# Reshaping a minibinder against a bacterial PIN domain protein

The starting design is a helical minibinder of 64 residues, set against a bacterial PIN domain-containing protein.

Target sequence: MITVCDTGPIVAYLNRNDPYHDWATAVMKQLRPPLLTCEAVLTEAVYFLRDDALDIDPLFLMLERAALLIDFDMSAHWPRMHTLMRRYPSMDLADASIVVISDVHARSQVLTLDVNDFSTYRRNDRRVIPFISPAARQARERRRRPATRRGQRRSRVRLR

Starting binder: MTIKEIFEEGSNEELRAWLARVLEALGIEATPEEIKQLLAHLVFHEEVYSDEEAFEEVVREFFE

Predicted starting complex, target first:
């Protein structure tokens, strides 16, 4: 099973004070590396780590050791990304990249904290995207009304 | 030199060579690709870096 890794789990793994740090540590031990990702996710991860005054060197060590792998060429895939982002107006560039990587790998799953988004998105032929998230995030998302997700719910970095 | 020091300070080439020697000492045959995969696997198993017996167990389980 190939795992495509979103920003949230990477940041949670690298930040000991993240509410999902223990979850990220435990789940990543059970997954088969490399975890696939993209430049857009790494851009976000670097931003969040630095916003929390954390060292970015551990992120680059994960790349050096092939625990994470950049497996996405946006030049080859931007037309499909554009189509996805028009269909899902709240989808950002990192989300679009993750969905396209999920399409490329028939037996894949997404590792994410964004339950509402990935339960909504569809990949090739409107197929459901398999994903892993913390149980607490799934229970919380079930109780919430749909809202502008990224702008409203991703502000935790700006609140630090 | 501790496992933690080797992993955090070593180059990939040094780490792969070191893992190859560890595997030989454990009697485990491994390809270069399997050694690279073991290195990536160990990134997420930092809890064993201070415990040589736990480290050997993780390595043996990886090749089961």
């Amino acid at each position: 099973m190939i795992t495509v890794c979103d920003t949230g789990p990477i940041v949670a793994y690298l930040n000991r004070n993240d509410p999902y740090h223990d979850w990220a540590t435990a789940v990543m031990k059970q997954l088969r590396p490399p975890l696939l990702t993209c430049e857009a996710v790494l851009t976000e991860a670097v931003y969040f780590l630095r916003d929390d005054a954390l060292d970015i060197d551990p992120l680059f060590l994960m790349l050096e050791r092939a625990a994470l792998l950049i497996d996405f060429d946006m030049s080859a895939h931007w037309p499909r990304m554009h189509t996805l982002m028009r269909r899902y107006p709240s989808m950002d560039l990192a989300d679009a990249s993750i969905v396209v990587i999920s399409d490329v790998h028939a037996r894949s799953q997404v590792l994410t904290l964004d339950v509402n988004d990935f339960s909504t998105y569809r990949r090739n032929d409107r197929r459901v995207i398999p994903f892993i998230s913390p149980a607490a995030r799934q229970a919380r998302e079930r109780r919430r009304r749909p809202a502008t997700r990224r702008g409203q719910r991703r502000s935790r970095v700006r609140l630090r | 030199m501790t496992i933690k020091e080797i992993f955090e300070e070593g180059s990939n080439e040094e780490l792969r060579a070191w893992l190859a020697r560890v595997l030989e000492a454990l009697g485990i045959e491994a390809t270069p690709e399997e050694i690279k995969q073991l290195l990536a696997h160990l990134v997420f198993h930092e809890e064993v870096y201070s415990d040589e017996e736990a480290f050997e167990e993780v390595v043996r389980e990886f090749f089961e």

Every structure and every effect on binding described here is computed by a prediction model, and none is measured in a laboratory.

The binder's third helix lies at the center of the interface. Its F44 nestles among the target's Y13, M28, L35, M62 and A67, while its V43 touches target R65 and A67 and makes a backbone hydrogen bond to target Y13. Binder A40 rests on target P33.

On one side, the binder surrounds target R65, with hydrogen bonds from N12 and the backbones of F7 and G10, and packing from L15 and L39. Binder N12 also bonds to the backbone of target E64. On the other side, a binder loop meets target K29, with H45 lying against it and E47 forming a salt bridge.

Each mutant is built from and compared with the best design so far, called the reference. At first, that is the starting design.

## L39E, F44Y, E46W and E47T

The short version for these swaps: likely much worse binding. The model cannot place the mutant reliably, so any explanation rests on the old contacts. L39E puts a charge where leucine lay against target R65, F44Y brings a hydroxyl to a largely nonpolar patch, and E47T removes the charge that paired with target K29. E46W adds bulk near target Y13. Any of these could contribute, and none is kept.

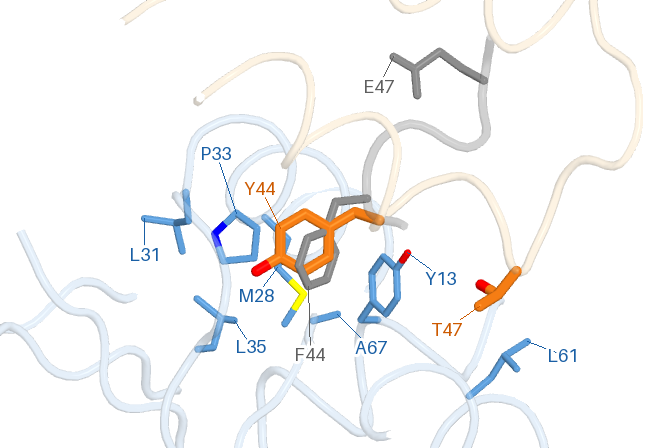
F44Y and E47T, with old side chains in gray, new ones in orange, and target residues including Y13, M28, L35 and A67 in blue. The close-ups each come from a single predicted structure, whose polar contacts are dashed; only those that persist from model to model count as bonds in the text.

## H45F

All told, the H45F mutant is predicted to bind the target much more strongly. Both rings lie against target K29, but phenylalanine is less polar and plausibly a better match for the hydrocarbon stretch of the lysine side chain. Elsewhere, binder F62 gains contact with target R32, and binder F44 loses touch with target L35. This mutant becomes the reference.

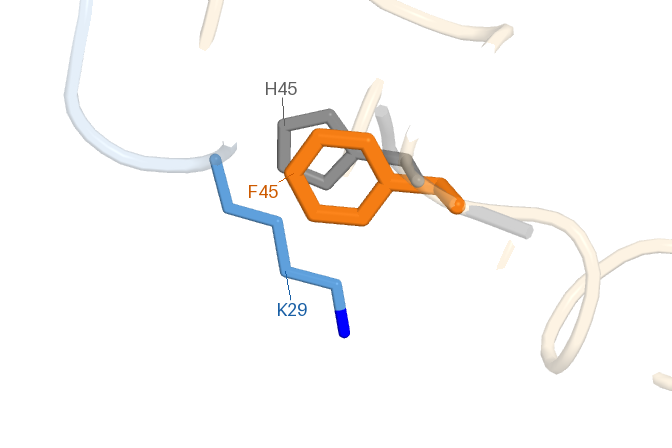
H45F beside target K29.

## F7L, L39I, F44T and F45A

For these swaps, the computed binding call is greatly weakened relative to the reference. No dependable binding arrangement emerges. Threonine is too small to cover the patch of target Y13, M28, M62 and A67 as F44 does, and alanine offers target K29 little surface. Lost aromatic packing is a reasonable suspect, though the other swaps, both near target R65, may share the blame. The reference stays.

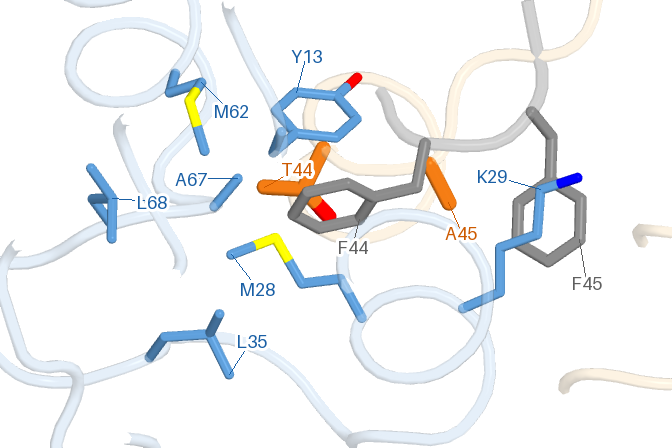
F44T and F45A overlaid on the earlier design's pose, with target residues including Y13, M28, K29 and M62.

## N12S

For N12S, the model expects binding to fall. Asparagine hydrogen-bonds to the backbone of target E64 and to target R65. Serine still bonds to both residues, although the bond to E64 is no longer to its backbone. The shorter side chain may give poorer geometry, but such similar contacts explain little. The swap is not kept here.

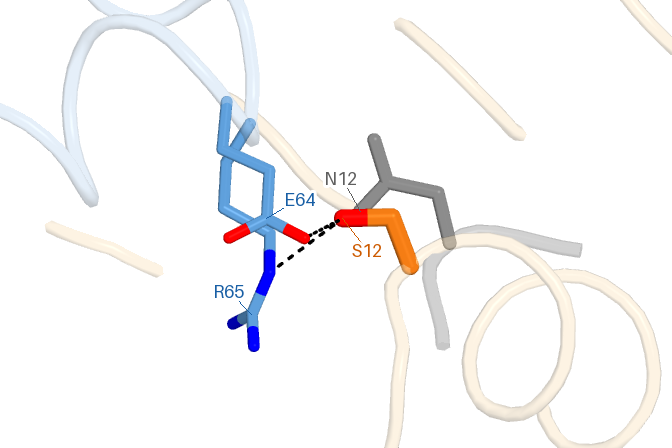
N12S beside target E64 and R65.

## E47D

Built from the reference, the E47D mutant is predicted to be neither a stronger nor a weaker binder. Aspartate preserves the salt bridge with target K29, and binder F44 now touches that lysine too. Lysine is long and flexible, which may let it reach an acid of either length. The reference keeps E47.

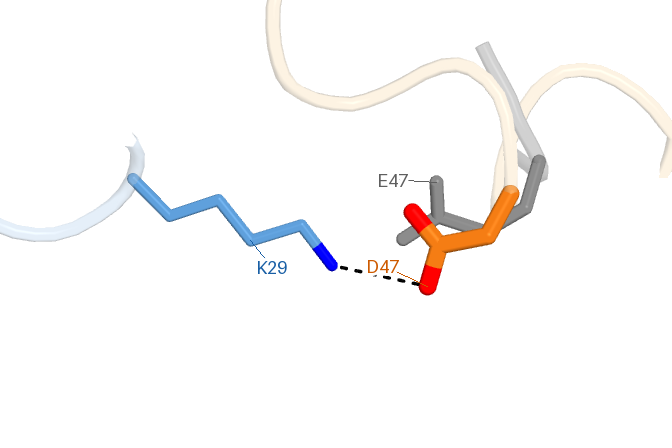
E47D beside target K29.

## L15I, A40N, F44M and F45Y

In short, this combination likely binds far worse. The model finds no trustworthy placement for it. F44M trades a flat ring for a flexible chain in the target's nonpolar patch, A40N puts a larger polar group by target P33, and F45Y adds a hydroxyl near target K29. L15I alters a residue that only grazes target R65. Their effects cannot be separated, and all are dropped.

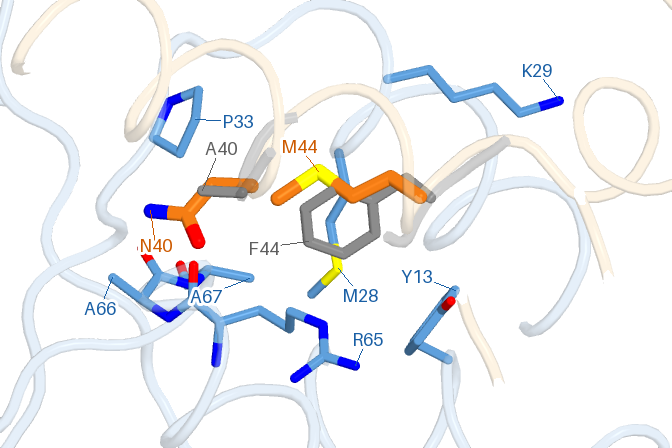
F44M and A40N overlaid on the earlier design's pose, with target residues including Y13, M28, P33 and R65.

## G10Q

Overall, the G10Q mutant is expected to bind about as well as the reference. Glycine only brushes target R65 in the reference, and glutamine finds no lasting partner on the target. The added side chain seems to contribute nothing to the interface, and G10 stays.

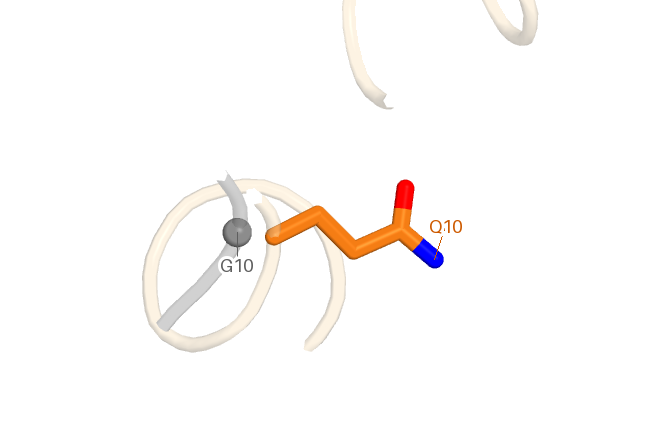
G10Q, with no target residue close enough to be drawn.

## F45P

The predicted call on F45P is sharply weakened binding. The mutant has no reliable docked position. Proline removes the aromatic ring that lay on target K29, and it also restricts the backbone and lacks an amide hydrogen. Either lost packing or a distorted loop next to binder F44 could account for the result. F45 is retained.

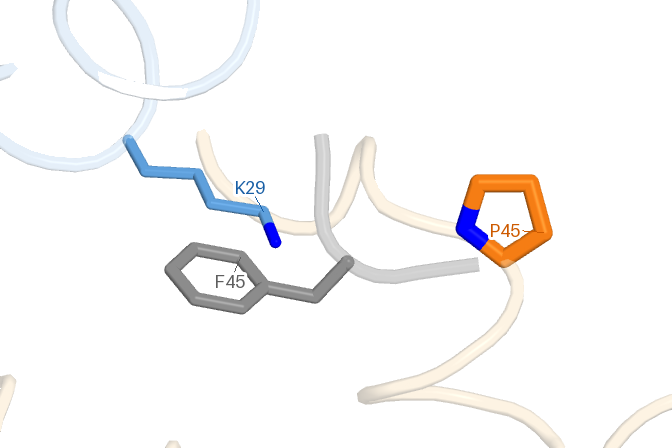
F45P overlaid on the earlier design's pose, beside target K29.

## F7L, V43I, E47D and F62R

With these swaps, the model expects binding to fall steeply. It cannot settle on a complex. V43I enlarges a side chain already against target R65 and A67, F62R brings a positive charge toward target R32, and F7L changes a residue whose backbone bonds to target R65. E47D is neutral alone, so suspicion falls mainly on the other swaps. The reference is unchanged.

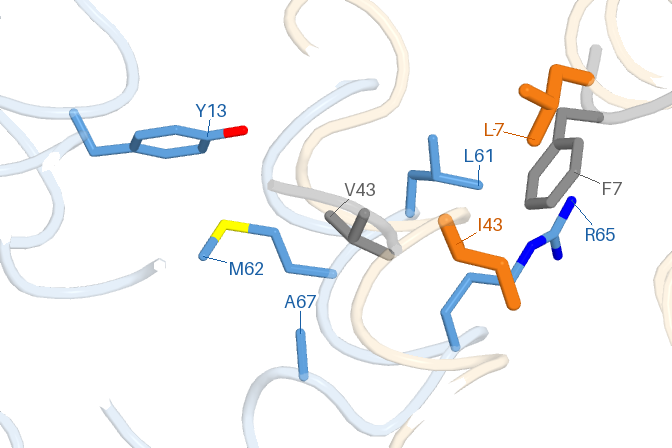
V43I and F7L overlaid on the earlier design's pose, with target residues including Y13, R65 and A67.

## N12S, A40G, E47D and E53D

Made from the reference, this mutant is modelled as the stronger binder. Where A40 rested on target P33, G40 forms a backbone-to-backbone hydrogen bond with target R65, and binder K36 gains contact with target A66. Removing a methyl group may let the helix approach more closely.

Binder S12 bonds to the backbone of target E64 but not to target R65, D47 keeps the salt bridge with target K29, and D53 has no stable contact. Since N12S alone is unfavorable and E47D neutral, A40G is an appealing explanation, but no mutant isolates it. All four swaps pass into the new reference.

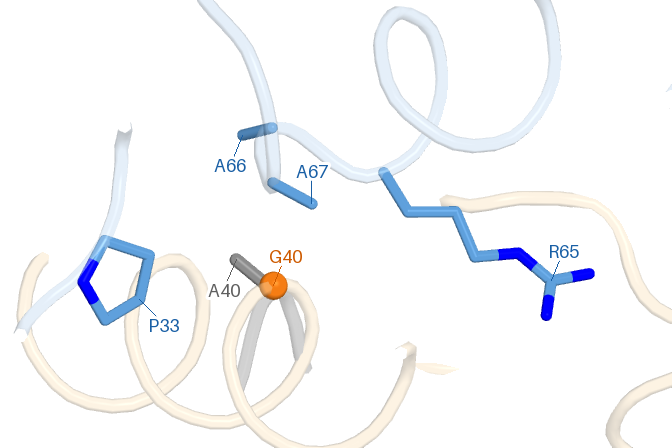
A40G with target P33, R65, A66 and A67.

## H41I

The short version for H41I: likely worse binding. Isoleucine touches target P33 just as histidine does, and binder S12 even gains a hydrogen bond to target R65, so the contacts do not explain the loss. One possibility is that a flat ring fits against proline better than a branched chain. H41 stays.

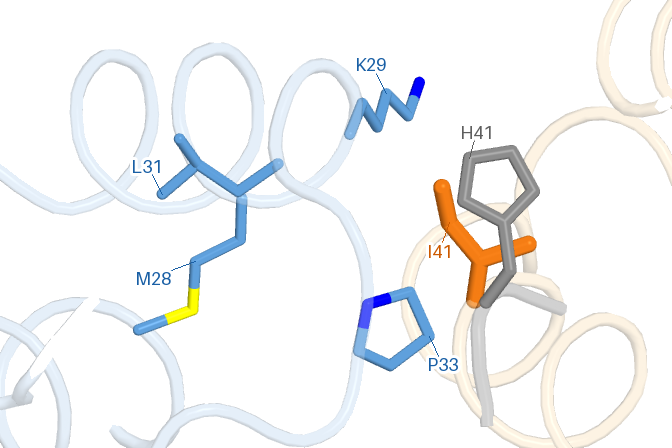
H41I with target M28, K29, L31 and P33.

## S12D, Q37G, F45R and F62L

All told, this mutant is predicted to bind far more weakly. Binder D12 gains a salt bridge with target R65 but sits close to the like charge of target E64. Binder R45 still lies along target K29, now placing positive beside positive. L62 loses the contacts that F62 made with target R32, and G37 gives up a glancing touch on target P33.

Binder F44 regains target L35, yet repulsion and lost packing plausibly outweigh the gains. None of these swaps is kept.

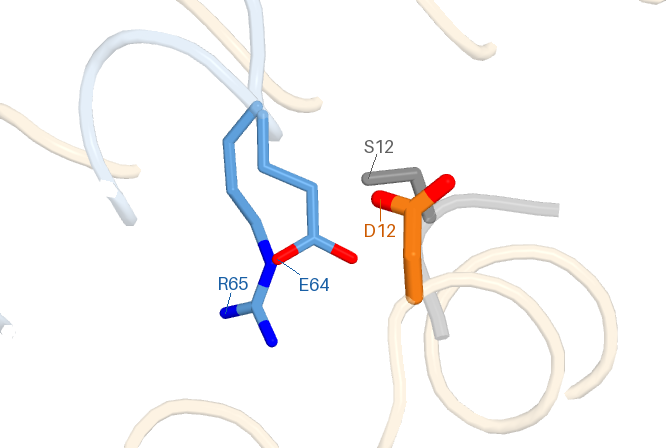
S12D beside target E64 and R65.

## S12A

For S12A, the computed binding call is improved relative to the reference. Alanine gives up serine's hydrogen bond to the backbone of target E64 and simply rests against that residue. The backbone bond from binder F62 to target R32 also disappears. A polar group must shed water to bond across an interface, and serine's bond may not repay that cost. The mutant becomes the reference.

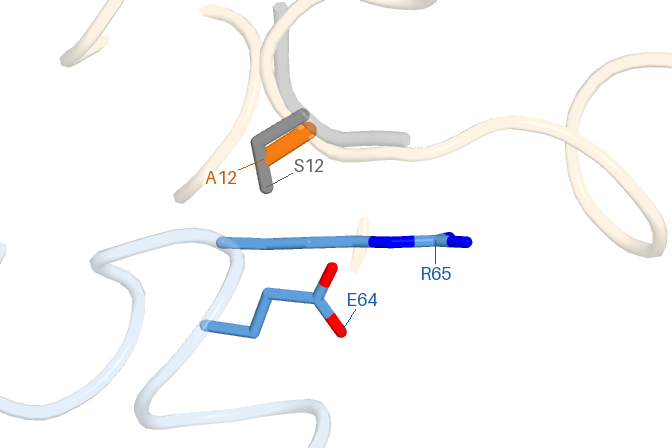
S12A beside target E64 and R65.

## F7W

For F7W, the model expects binding to drop. Tryptophan keeps the backbone hydrogen bond to target R65 and adds packing against it, so the contacts offer no clear cause. The larger ring might disturb how the binder's helices fit around that arginine. F7 remains.

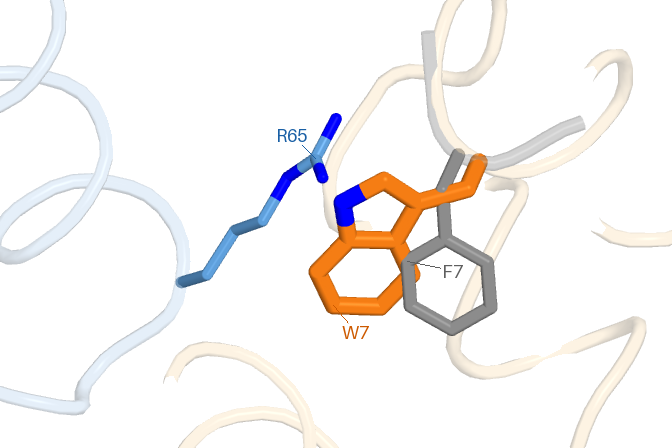
F7W beside target R65.

## A12D, L39W, G40V and F45W

Built from the reference, this mutant is predicted to be the weaker binder by far. No convincing complex is found. G40V adds a branched side chain where the backbone meets target R65, and the tryptophans add bulk near target R65 and K29. A12D again brings an acid toward target E64. Crowding and repulsion are both plausible, and the swaps are discarded.

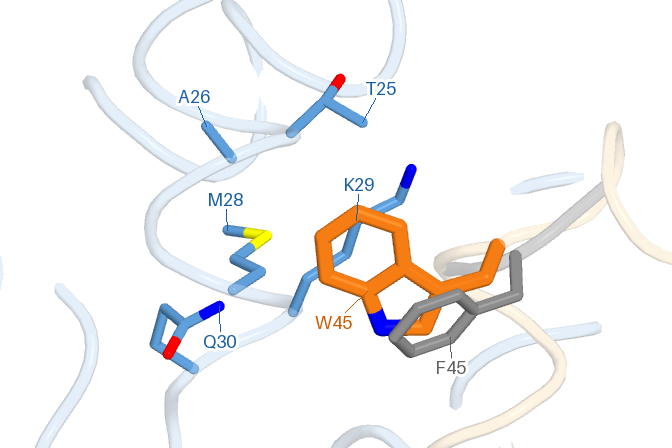
F45W overlaid on the earlier design's pose, with target residues including T25, M28 and K29.

## G10Y, A12R, Q37W and V43H

In brief, these swaps likely make binding much worse. The mutant's position on the target is uncertain. V43H puts a polar ring where valine fits against target R65 and A67. A12R could attract target E64 but repel target R65, while G10Y and Q37W add large rings near target R65 and P33, respectively. No single cause can be assigned, and the reference stands.

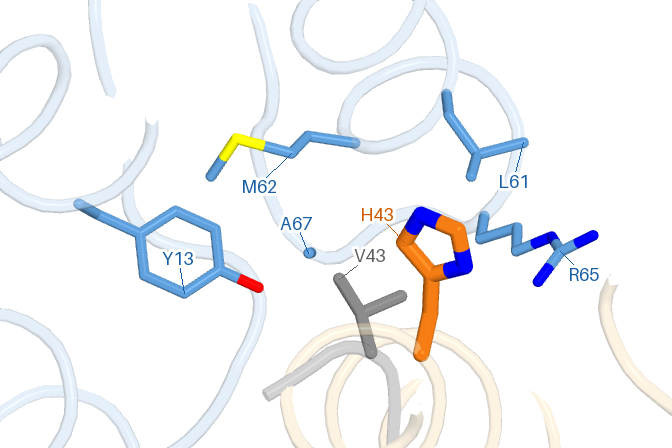
V43H overlaid on the earlier design's pose, with target residues including Y13, M62, R65 and A67.

## F45H

On balance, the F45H mutant is expected to bind more weakly. Histidine still lies against target K29, and binder F44 recovers its contact with target L35. Restoring the original residue checks the earlier swap in a changed background, and the result again suggests that the less polar ring suits this spot. F45 is kept.

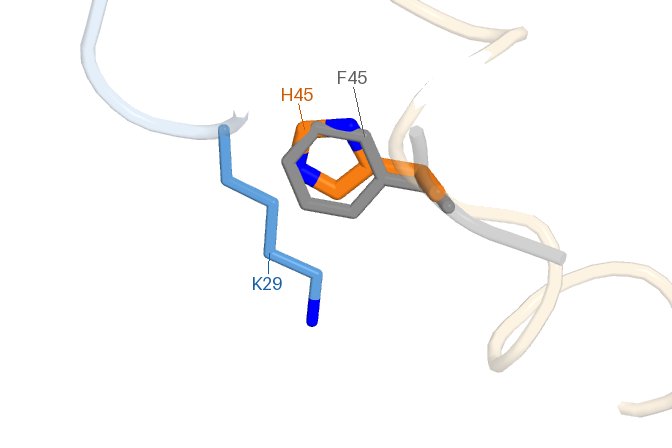
F45H beside target K29.

## Q37E

The predicted call on Q37E is essentially unchanged binding. Glutamine only skims target R32 and P33, whereas glutamate forms a salt bridge with R32. The attraction may roughly cancel the cost of drawing both charges away from water. The swap is not carried forward.

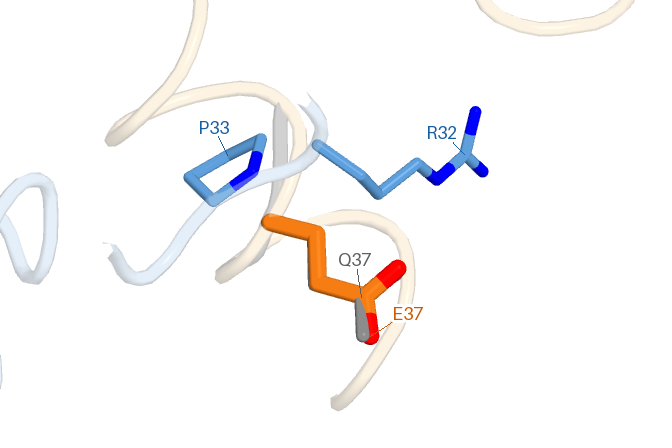
Q37E beside target R32 and P33.

## The resulting design

The best design overall is the reference established by S12A. It differs from the start by N12A, A40G, H45F, E47D and E53D. It is predicted to bind far better than the starting design, and the model is confident in its interface.

Final binder: MTIKEIFEEGSAEELRAWLARVLEALGIEATPEEIKQLLGHLVFFEDVYSDEDAFEEVVREFFE

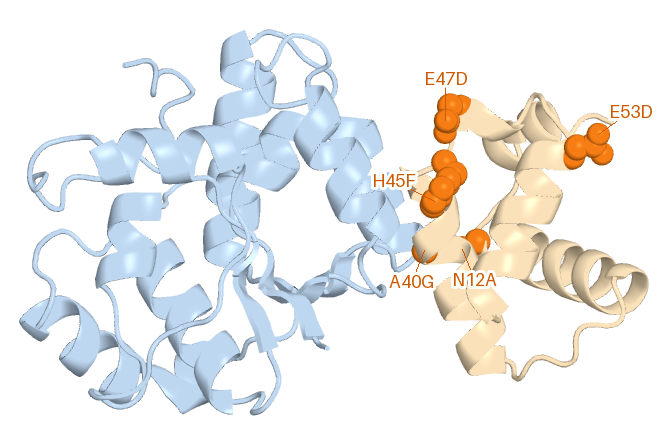
The whole final complex, with the target in pale blue, the binder in pale orange, and side chains that differ from the start as orange spheres.

## What this target wants from a binder

The predictions favor a nonpolar center, with binder F44 against target Y13, M28, K29, M62 and A67, and a compact V43 beside it. Every mutant that changes either position fares much worse, though always with other swaps present. The clearest evidence concerns binder position 45, where phenylalanine against target K29 is favored over histidine and strongly over proline. An acid of either length at binder position 47 pairs with the same lysine.

Around target E64 and R65, the predictions favor a close fit, with backbone hydrogen bonds from binder F7, G10 and G40 and packing from L15 and L39. At binder position 12, alanine and asparagine each do better than serine, though they are never compared directly. Glycine at binder position 40 is supported only as part of a combination. Phenylalanine is preferred to tryptophan at binder position 7, and histidine to isoleucine at position 41, against target P33.

The predictions argue against shrinking the central aromatic side chains, crowding target R65, and placing like charges near target E64, K29 or R32, although much of that evidence comes from combined swaps. They also show no gain from glutamine at binder position 10 or from an extra salt bridge at position 37.